Shaping a minibinder for a DUF4304 protein

How can a binder grip a surface where charged side chains, oily groups and exposed backbone lie side by side? That is the problem posed by this site on a DUF4304 domain-containing protein from Enterobacteriaceae.

Target: MKLKPIGDFLINSGFVKNSDTDFYKVHDKFVYCINFQKKSTGDIFFINTGVHPIFEGFCNELPTKEIDCYIRNRVCDGLSISLLNSFEGDEFVINEIKDKAFCFFEYFDSLNKIFDSIRVVDIEERNICDELSNVSSVRLALMCMNYQYEKKNLGLASDFANYGLAISRGPVPKKAFKDMIKKIE

Starting binder, a helical design of 94 residues: GETEEEMKERVRRKIRFKFNNFQENADDEHGELFDKAGAGKSEEEKEEVREKLEVEQDKLKEEIIEFYIERPERVENSEEVRKLMDEKFEEMMN

Backbone model:
């Protein structure tokens, strides 16, 4: 795929190029990622966005690619790869990024705005804002648990840890929730 | 420069992060594999299966860490790392 003009636009917008198809930007307490994904068959590509919260005291590793983010969203239905063969097509794609990807990132401007009011019942009932609608209940529980722990709301952190432990099917997320419960006790 | 010990710690951090992310995706996207491993078993037997899988997953993580300690520049290729984890996870579950 011919992405150079679009990549140059992203670099000029403050993104760091990780690869020809992956770009990231650290803004306040979030990492914003953009990925261009060619469909395995056909003349179609997707624009994927990733957002990853940065918690103090959490693992210092930060994702620099969309695939590694906890909050992931496909902001465009499939676009024709042929758009990337002309100035007009490149401008169309750039406008899609501005109107959809950057708009999505603007929602994620502070941890408090996103996580402060979420409770276990909101996850259970999927009474969750549209911007988080694609995030699994296990990942929501993990993020909310770590947020509340960092805020010293240990009762709330425990609530999310117990909920996450109950709904997790695999051993790795179960261990994360168990470790938090032990840390609080 | 980065010392050999600093490089190894960097690789361990990156693989631990990616492996936790992978296992969370496996819980969400491949949850049927975990459910099948426990299918038709008592609660006691299901706990035994889960404990064995935990041990096998720790071994898998350490194998992947060792692989990338020898190839530290490749640890940044998230797609390669994900594919390797997928392959090894499927081998472990079969």
């Amino acid at each position: 795929m011919k992405l150079k003009p679009i990549g140059d636009f992203l670099i000029n917008s403050g993104f760091v190029k990780n690869s020809d198809t992956d770009f990231y930007k650290v803004h306040d307490k979030f990492v914003y990622c953009i990925n261009f994904q060619k469909k395995s068959t056909g003349d179609i590509f997707f624009i994927n966005t990733g957002v990853h919260p940065i918690f103090e005291g959490f693992c210092n590793e930060l994702p620099t690619k969309e695939i590694d983010c906890y909050i992931r969203n496909r902001v465009c239905d499939g676009l024709s790869i042929s758009l990337l063969n002309s100035f007009e097509g490149d401008e169309f794609v750039i406008n899609e990024i501005k109107d959809k990807a950057f708009c999505f990132f603007e929602y994620f401007d502070s941890l408090n705005k996103i996580f402060d009011s979420i409770r276990v019942v909101d996850i259970e009932e999927r009474n969750i804002c549209d911007e988080l609608s694609n995030v699994s209940s296990v990942r929501l529980a993990l993020m909310c648990m770590n947020y509340q722990y960092e805020k010293k709301n240990l009762g709330l952190a425990s609530d999310f840890a117990n909920y996450g432990l109950a709904i997790s099917r695999g051993p790795v997320p179960k261990k994360a929730f168990k470790d938090m419960i032990k840390k609080i006790e | 420069g980065e010392t050999e010990e600093e490089m190894k710690e960097r690789v361990r951090r990156k693989i631990r992060f990616k492996f936790n992310n992978f296992q969370e995706n496996a819980d969400d996207e491949h949850g049927e594999l975990f459910d099948k491993a426990g299918a038709g078993k008592s609660e006691e037997e299901k706990e035994e299966v889960r404990e064995k899988l935990e041990v096998e997953q720790d071994k898998l993580k350490e194998e992947i860490i060792e692989f990338y300690i020898e190839r530290p520049e490749r640890v940044e290729n998230s797609e390669e790392v994900r594919k390797l984890m997928d392959e090894k996870f499927e081998e472990m579950m079969n």

All structures and binding outcomes here are predictions, with no measurements behind them. Each variant makes one or more swaps in the baseline, the best binder so far, and is compared with it.

F17, on the binder's helix 1, rests against target E61, P63 and D68. What does adding a hydroxyl with F17Y do?

Result: The swap is predicted to diminish binding and is dropped. No reliable bound model emerges, so the cost of burying a hydroxyl is only a possible explanation.

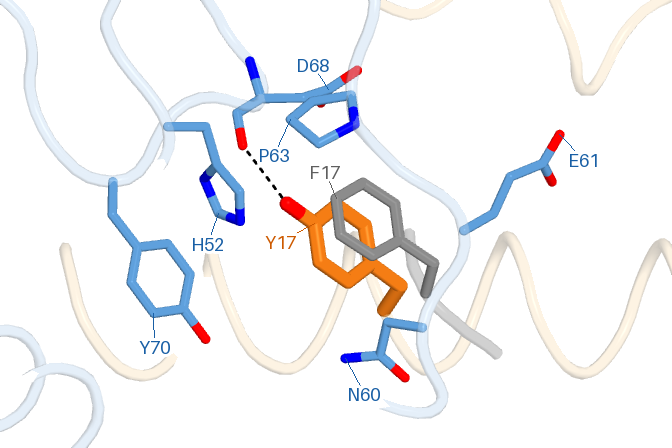
F17Y, with the old side chain gray, the new one orange, and target residues including E61, P63 and D68 blue. These views use one predicted model apiece and draw its polar contacts as dashes; some don't hold up in repeat predictions, and the text doesn't count them.

On helix 1, binder K14 forms a salt bridge with target E61, while binder N20 grazes target V172. How does K14R/N20F fare?

Result: Predicted binding diminishes, so the baseline stays. The variant's placement is too uncertain to implicate either swap.

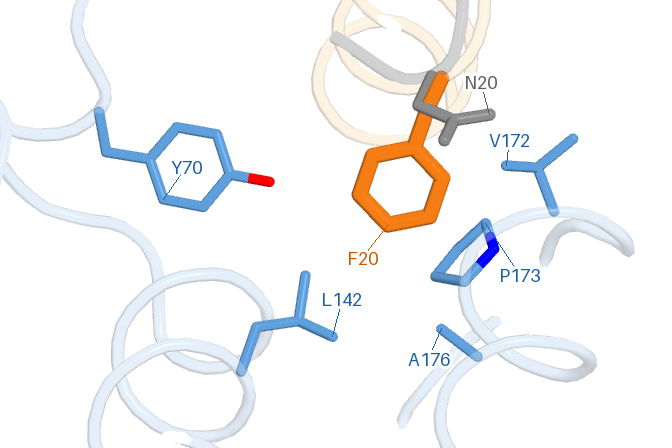
N20F overlaid on the baseline pose, near target Y70, L142 and V172.

Binder E24, on helix 1, hydrogen-bonds to target Y70, touches L142 and pairs with the charge of R139. What happens with E24F?

Result: E24F is predicted to boost binding greatly and enters the baseline. The ring lies against target V138, R139, L142 and P173, and binder E54 gains a salt bridge to target K175. This largely nonpolar patch probably suits a ring better than a carboxylate, which is costly to strip of water.

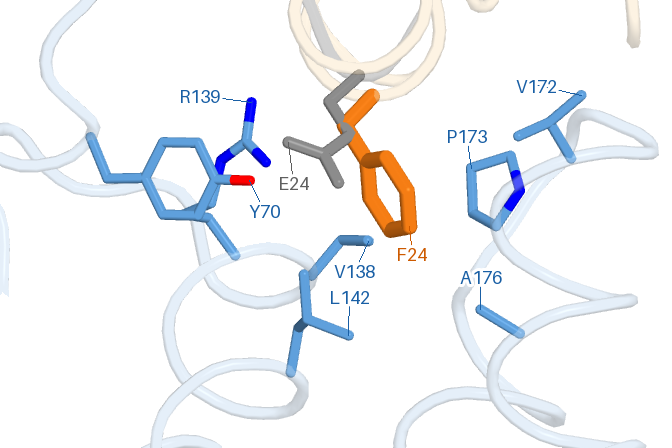
E24F among target Y70, V138, R139, L142 and P173.

Binder G31, on helix 1, only brushes target R169. What if G31W puts a large side chain there?

Result: Computed binding diminishes sharply, and glycine stays. Tryptophan contacts target R169, G170 and P171, but binder D27 and F34 lose contacts with that same loop, suggesting that it crowds its neighbours.

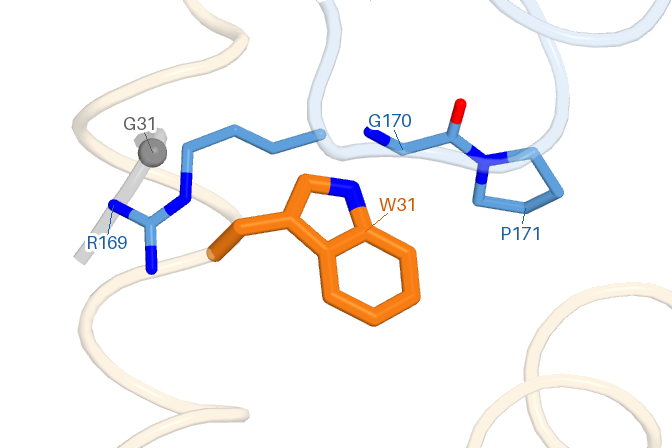
G31W beside target R169, G170 and P171.

Binder F34, on helix 1, covers target R169, G170 and P171, while N77, in a binder loop, skims target K65. What comes of F34V/N77Q?

Result: The pair is predicted to diminish binding greatly and is discarded. Valine hardly reaches the target loop, and glutamine finds no lasting partner. Losing the ring's coverage is a plausible cause, though neither swap is tested alone.

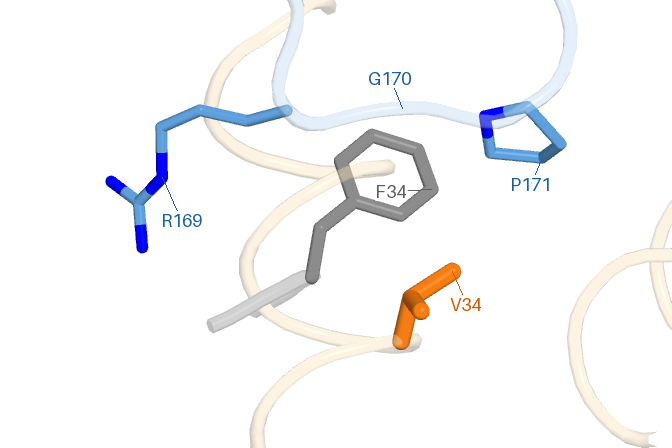
F34V facing target R169, G170 and P171.

Binder N20 now touches target F58, and binder F24 meets target V138, R139, L142 and P173. How does N20H/F24Y compare?

Result: Predicted binding is about unchanged, and the baseline stands. Both residues keep their partners, so the patch around position 24 seems to accept either ring.

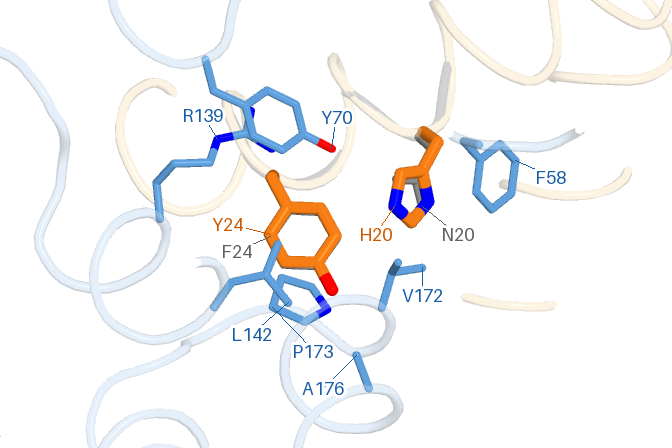
N20H/F24Y near target F58, R139, L142 and P173.

Binder F17 now lies against target F58, E61 and P63, and binder D35, also on helix 1, pairs with target R169. What does F17W/D35E do?

Result: Modelled binding diminishes greatly, and neither swap is kept. W17 touches target H52, C59, P63 and D68 and hydrogen-bonds to the E61 backbone, while binder E35 retains the salt bridge. Binder E54 loses its bridge to target K175, but the contacts do not clearly explain so large a drop.

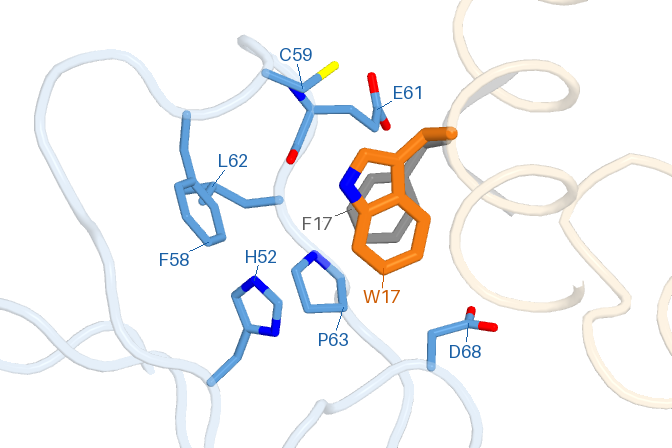
F17W among target H52, F58, E61 and P63.

With binder F17 against that same target loop and binder N77 just reaching target K65, what follows from F17D/N77H?

Result: This variant is predicted to diminish binding severely and is set aside. It has no dependable bound model, although an aspartate near target E61 and D68 could plausibly replace packing with repulsion.

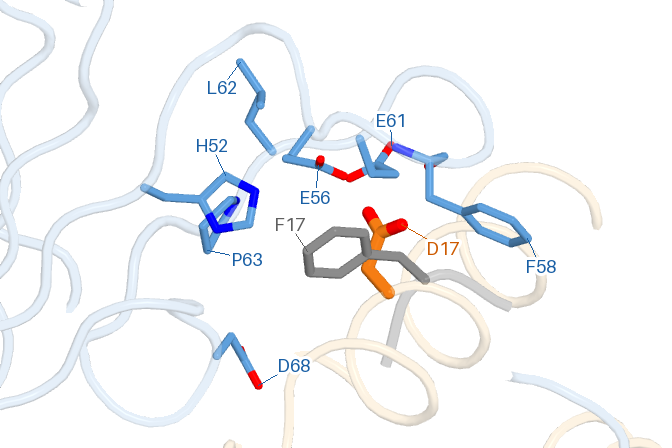
F17D overlaid on the baseline pose, near target F58, E61 and D68.

Binder K14 pairs with target E61, and binder R82, on helix 4, touches target I67 near the similarly charged R72. How does K14Y/R82F fare?

Result: Expected binding diminishes, so the baseline holds. F82 still meets target I67, but Y14 only grazes target E61 and D68, and binder D27 loses some of its loop contacts. These losses may outweigh any relief from repulsion.

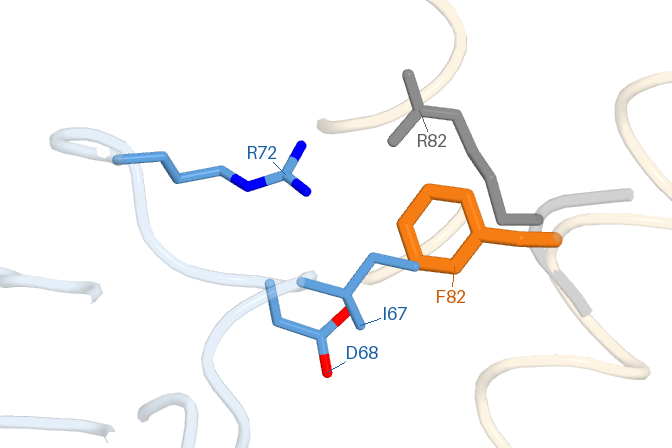
R82F beside target I67, D68 and R72.

What if F17V puts a small, branched side chain where the binder's ring meets target F58, E61 and P63?

Result: Valine is predicted to diminish binding and is not retained. It reaches only target E61. Taken with the other variants here, this suggests that the loop prefers phenylalanine's particular size and nonpolar shape.

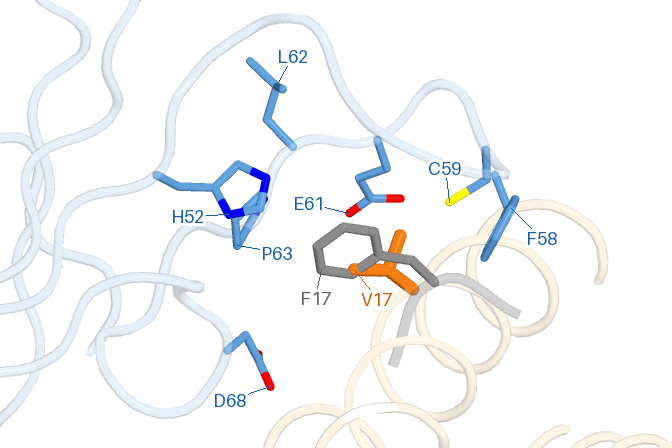
F17V near target F58, E61 and P63.

Binder D27, on helix 1, touches target S168, R169 and P173 and hydrogen-bonds to the backbone of R169 and G170. What does D27Y do?

Result: Predicted binding diminishes steeply, and aspartate stays. The variant cannot be placed with confidence, but tyrosine is probably too bulky for a spot where a short polar group meets backbone.

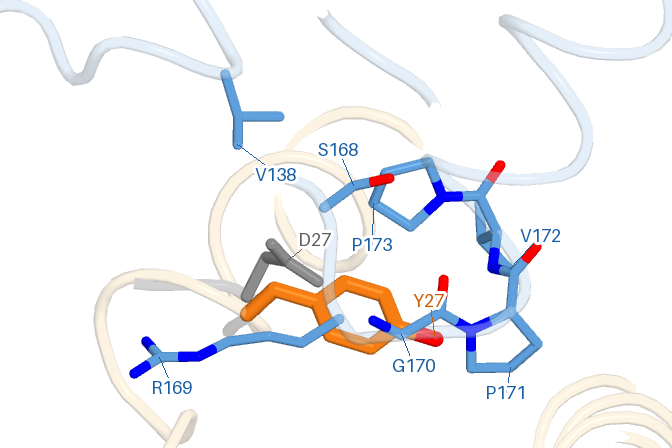
D27Y overlaid on the baseline pose, near target S168, R169 and G170.

Binder N20 leans on target F58. What happens when N20V makes it nonpolar?

Result: Computed binding stays about level, and the swap is not adopted. Valine also touches target F58, as binder R16 now does, suggesting that this contact does not depend on the amide.

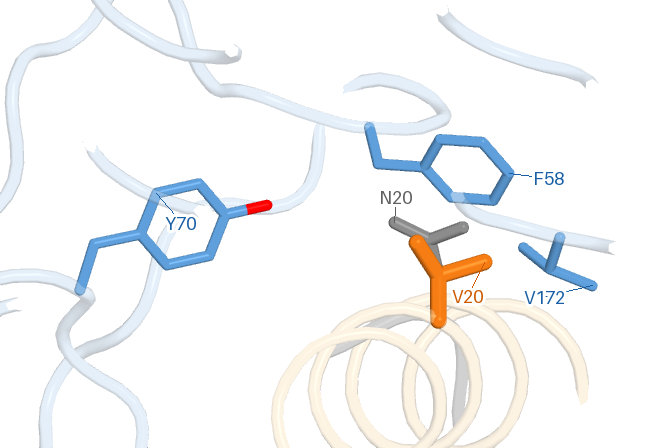
N20V near target F58, Y70 and V172.

On helix 2, binder R50 and E54 both touch target P171. The former sits near positive target K174, and the latter pairs with target K175. How does R50D/E54L fare?

Result: Together the swaps are predicted to boost binding, and both join the baseline. D50 forms a salt bridge with target K174, while L54 rests on target P171 and V172. Turning repulsion into attraction and adding nonpolar contact may both help, but their shares cannot be separated.

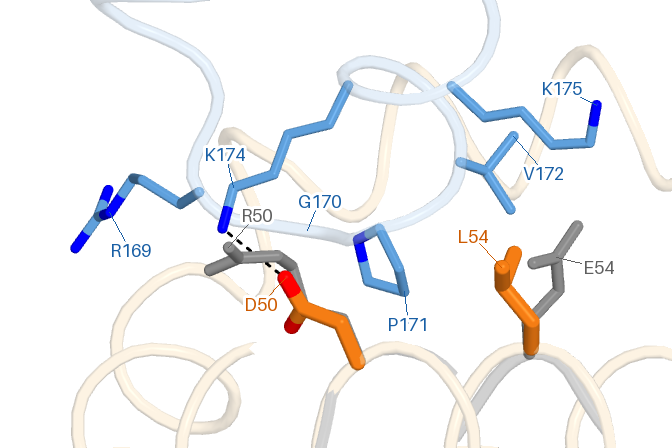
R50D/E54L beside target P171, V172, K174 and K175.

Binder K18, on helix 1, forms a salt bridge with target D68, while binder D27 holds the target backbone at R169 and G170. What comes of K18L/D27N?

Result: Little change in binding is predicted, and the baseline remains. L18 hardly contacts target D68, and N27 bonds to the backbone of target V172 instead. New contacts, including binder F17 with target L62, may offset the losses.

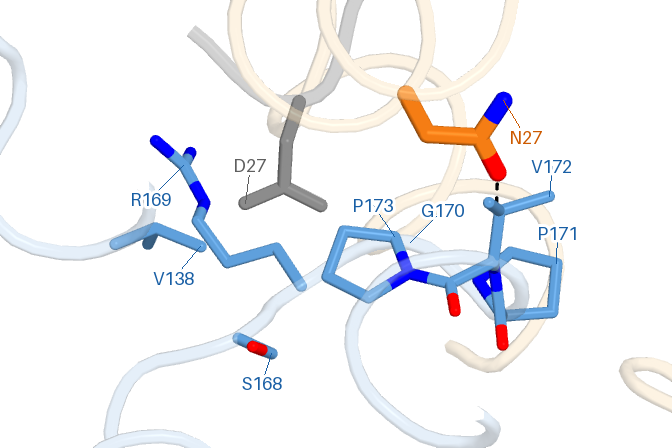
D27N near target G170, V172 and P173.

Binder D27 bonds to the backbone of target R169, and binder D35 pairs with its charge. What does D27N/D35E do?

Result: Modelled binding holds roughly steady, and neither swap carries forward. N27 again bonds to the backbone of target V172, while E35 touches target R169 without a salt bridge. That bridge seems dispensable in this combination.

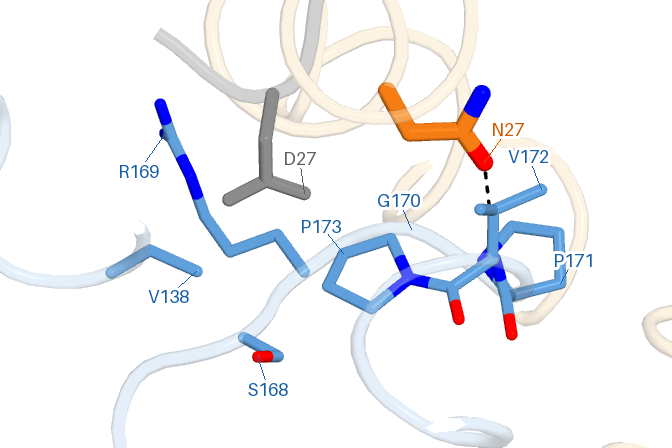
D27N beside target R169, V172 and P173.

Binder R16, on helix 1, touches target C59, and binder Q57, on helix 2, brushes target P171 and V172. How does R16E/Q57L compare?

Result: This pair is predicted to boost binding and becomes part of the baseline. Both positions keep much the same contacts, which leaves the gain unexplained and neither swap singled out.

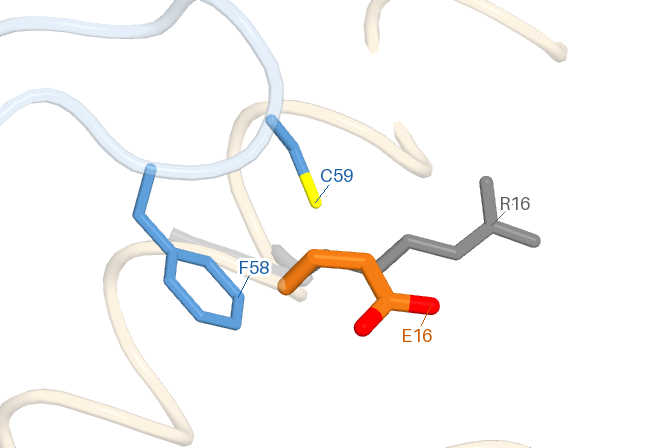
R16E beside target F58 and C59.

Binder E16 now meets target C59, and binder D27 still bonds to target R169 and G170. What follows from E16D/D27N?

Result: Predicted binding is essentially unaltered, so the baseline is kept. D16 shifts to target F58, and N27 preserves the backbone bonds. Position 27 appears to need compact hydrogen bonding more than negative charge.

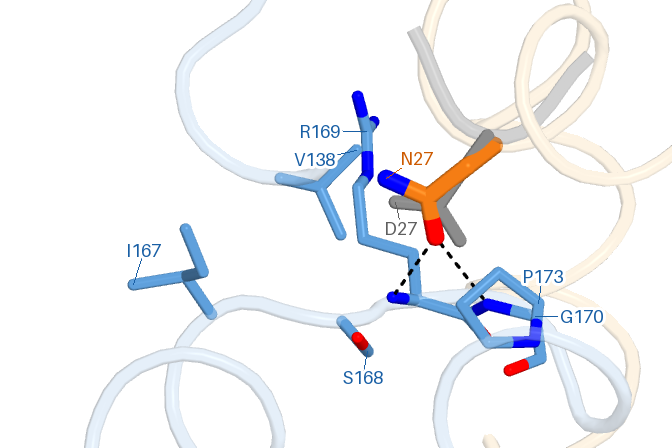
D27N among target V138, S168, R169 and G170.

Binder N21, on helix 1, touches target Y70 and hydrogen-bonds to R139 and the D68 backbone, while binder D27 grips target R169 and G170. What does N21L/D27Y do?

Result: The variant is predicted to diminish binding greatly and is rejected. L21 contacts target D68 and Y70 but lacks asparagine's side-chain hydrogen bonds, and Y27 only skims its target loop. D27Y alone was already very costly in an earlier baseline, so the effect of N21L remains uncertain.

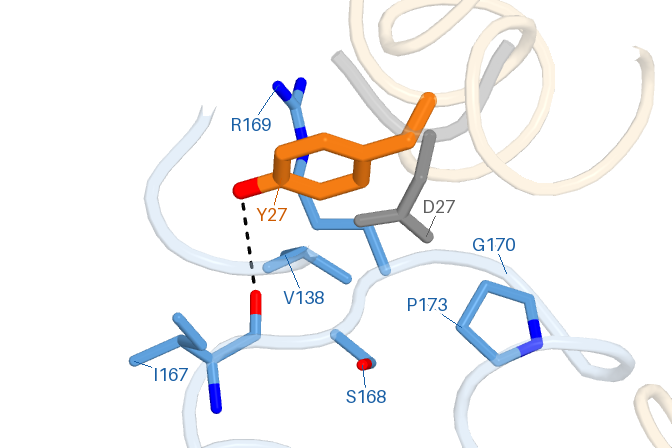
D27Y near target S168, R169, G170 and P173.

The best design overall carries R16E/E24F/R50D/E54L/Q57L, a combination predicted to boost binding greatly over the start.

Final binder: GETEEEMKERVRRKIEFKFNNFQFNADDEHGELFDKAGAGKSEEEKEEVDEKLLVELDKLKEEIIEFYIERPERVENSEEVRKLMDEKFEEMMN

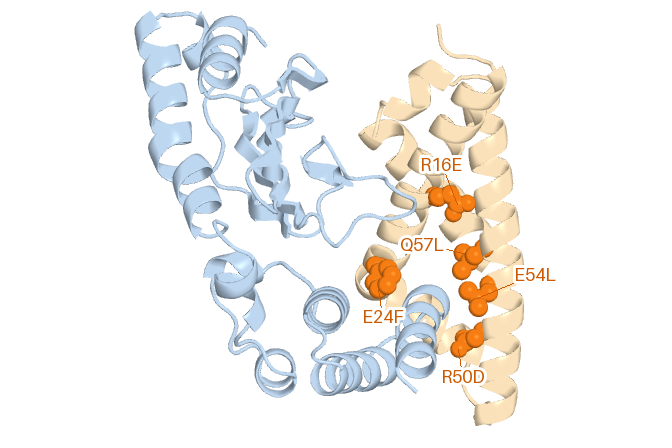
The final complex, with the target pale blue, the binder pale orange, and side chains that differ from the start as orange spheres.

The predictions favor an interface carried mainly by the binder's helix 1. Position 24 does well with phenylalanine, or apparently tyrosine, against target V138, R139, L142 and P173. Position 17 prefers phenylalanine against target F58, E61 and P63, and position 27 suits aspartate or asparagine bonding to the target's loop backbone. Binder N21 and F34 look worth keeping, though both were changed only alongside other swaps, while position 20 is more forgiving.

On helix 2, the predictions favor binder D50 facing target K174 together with L54 on target P171 and V172. Binder E16 and L57 also help as a pair. They argue against bulky rings at binder positions 27 and 31, an acid at 24, and smaller, larger or more polar replacements at 17.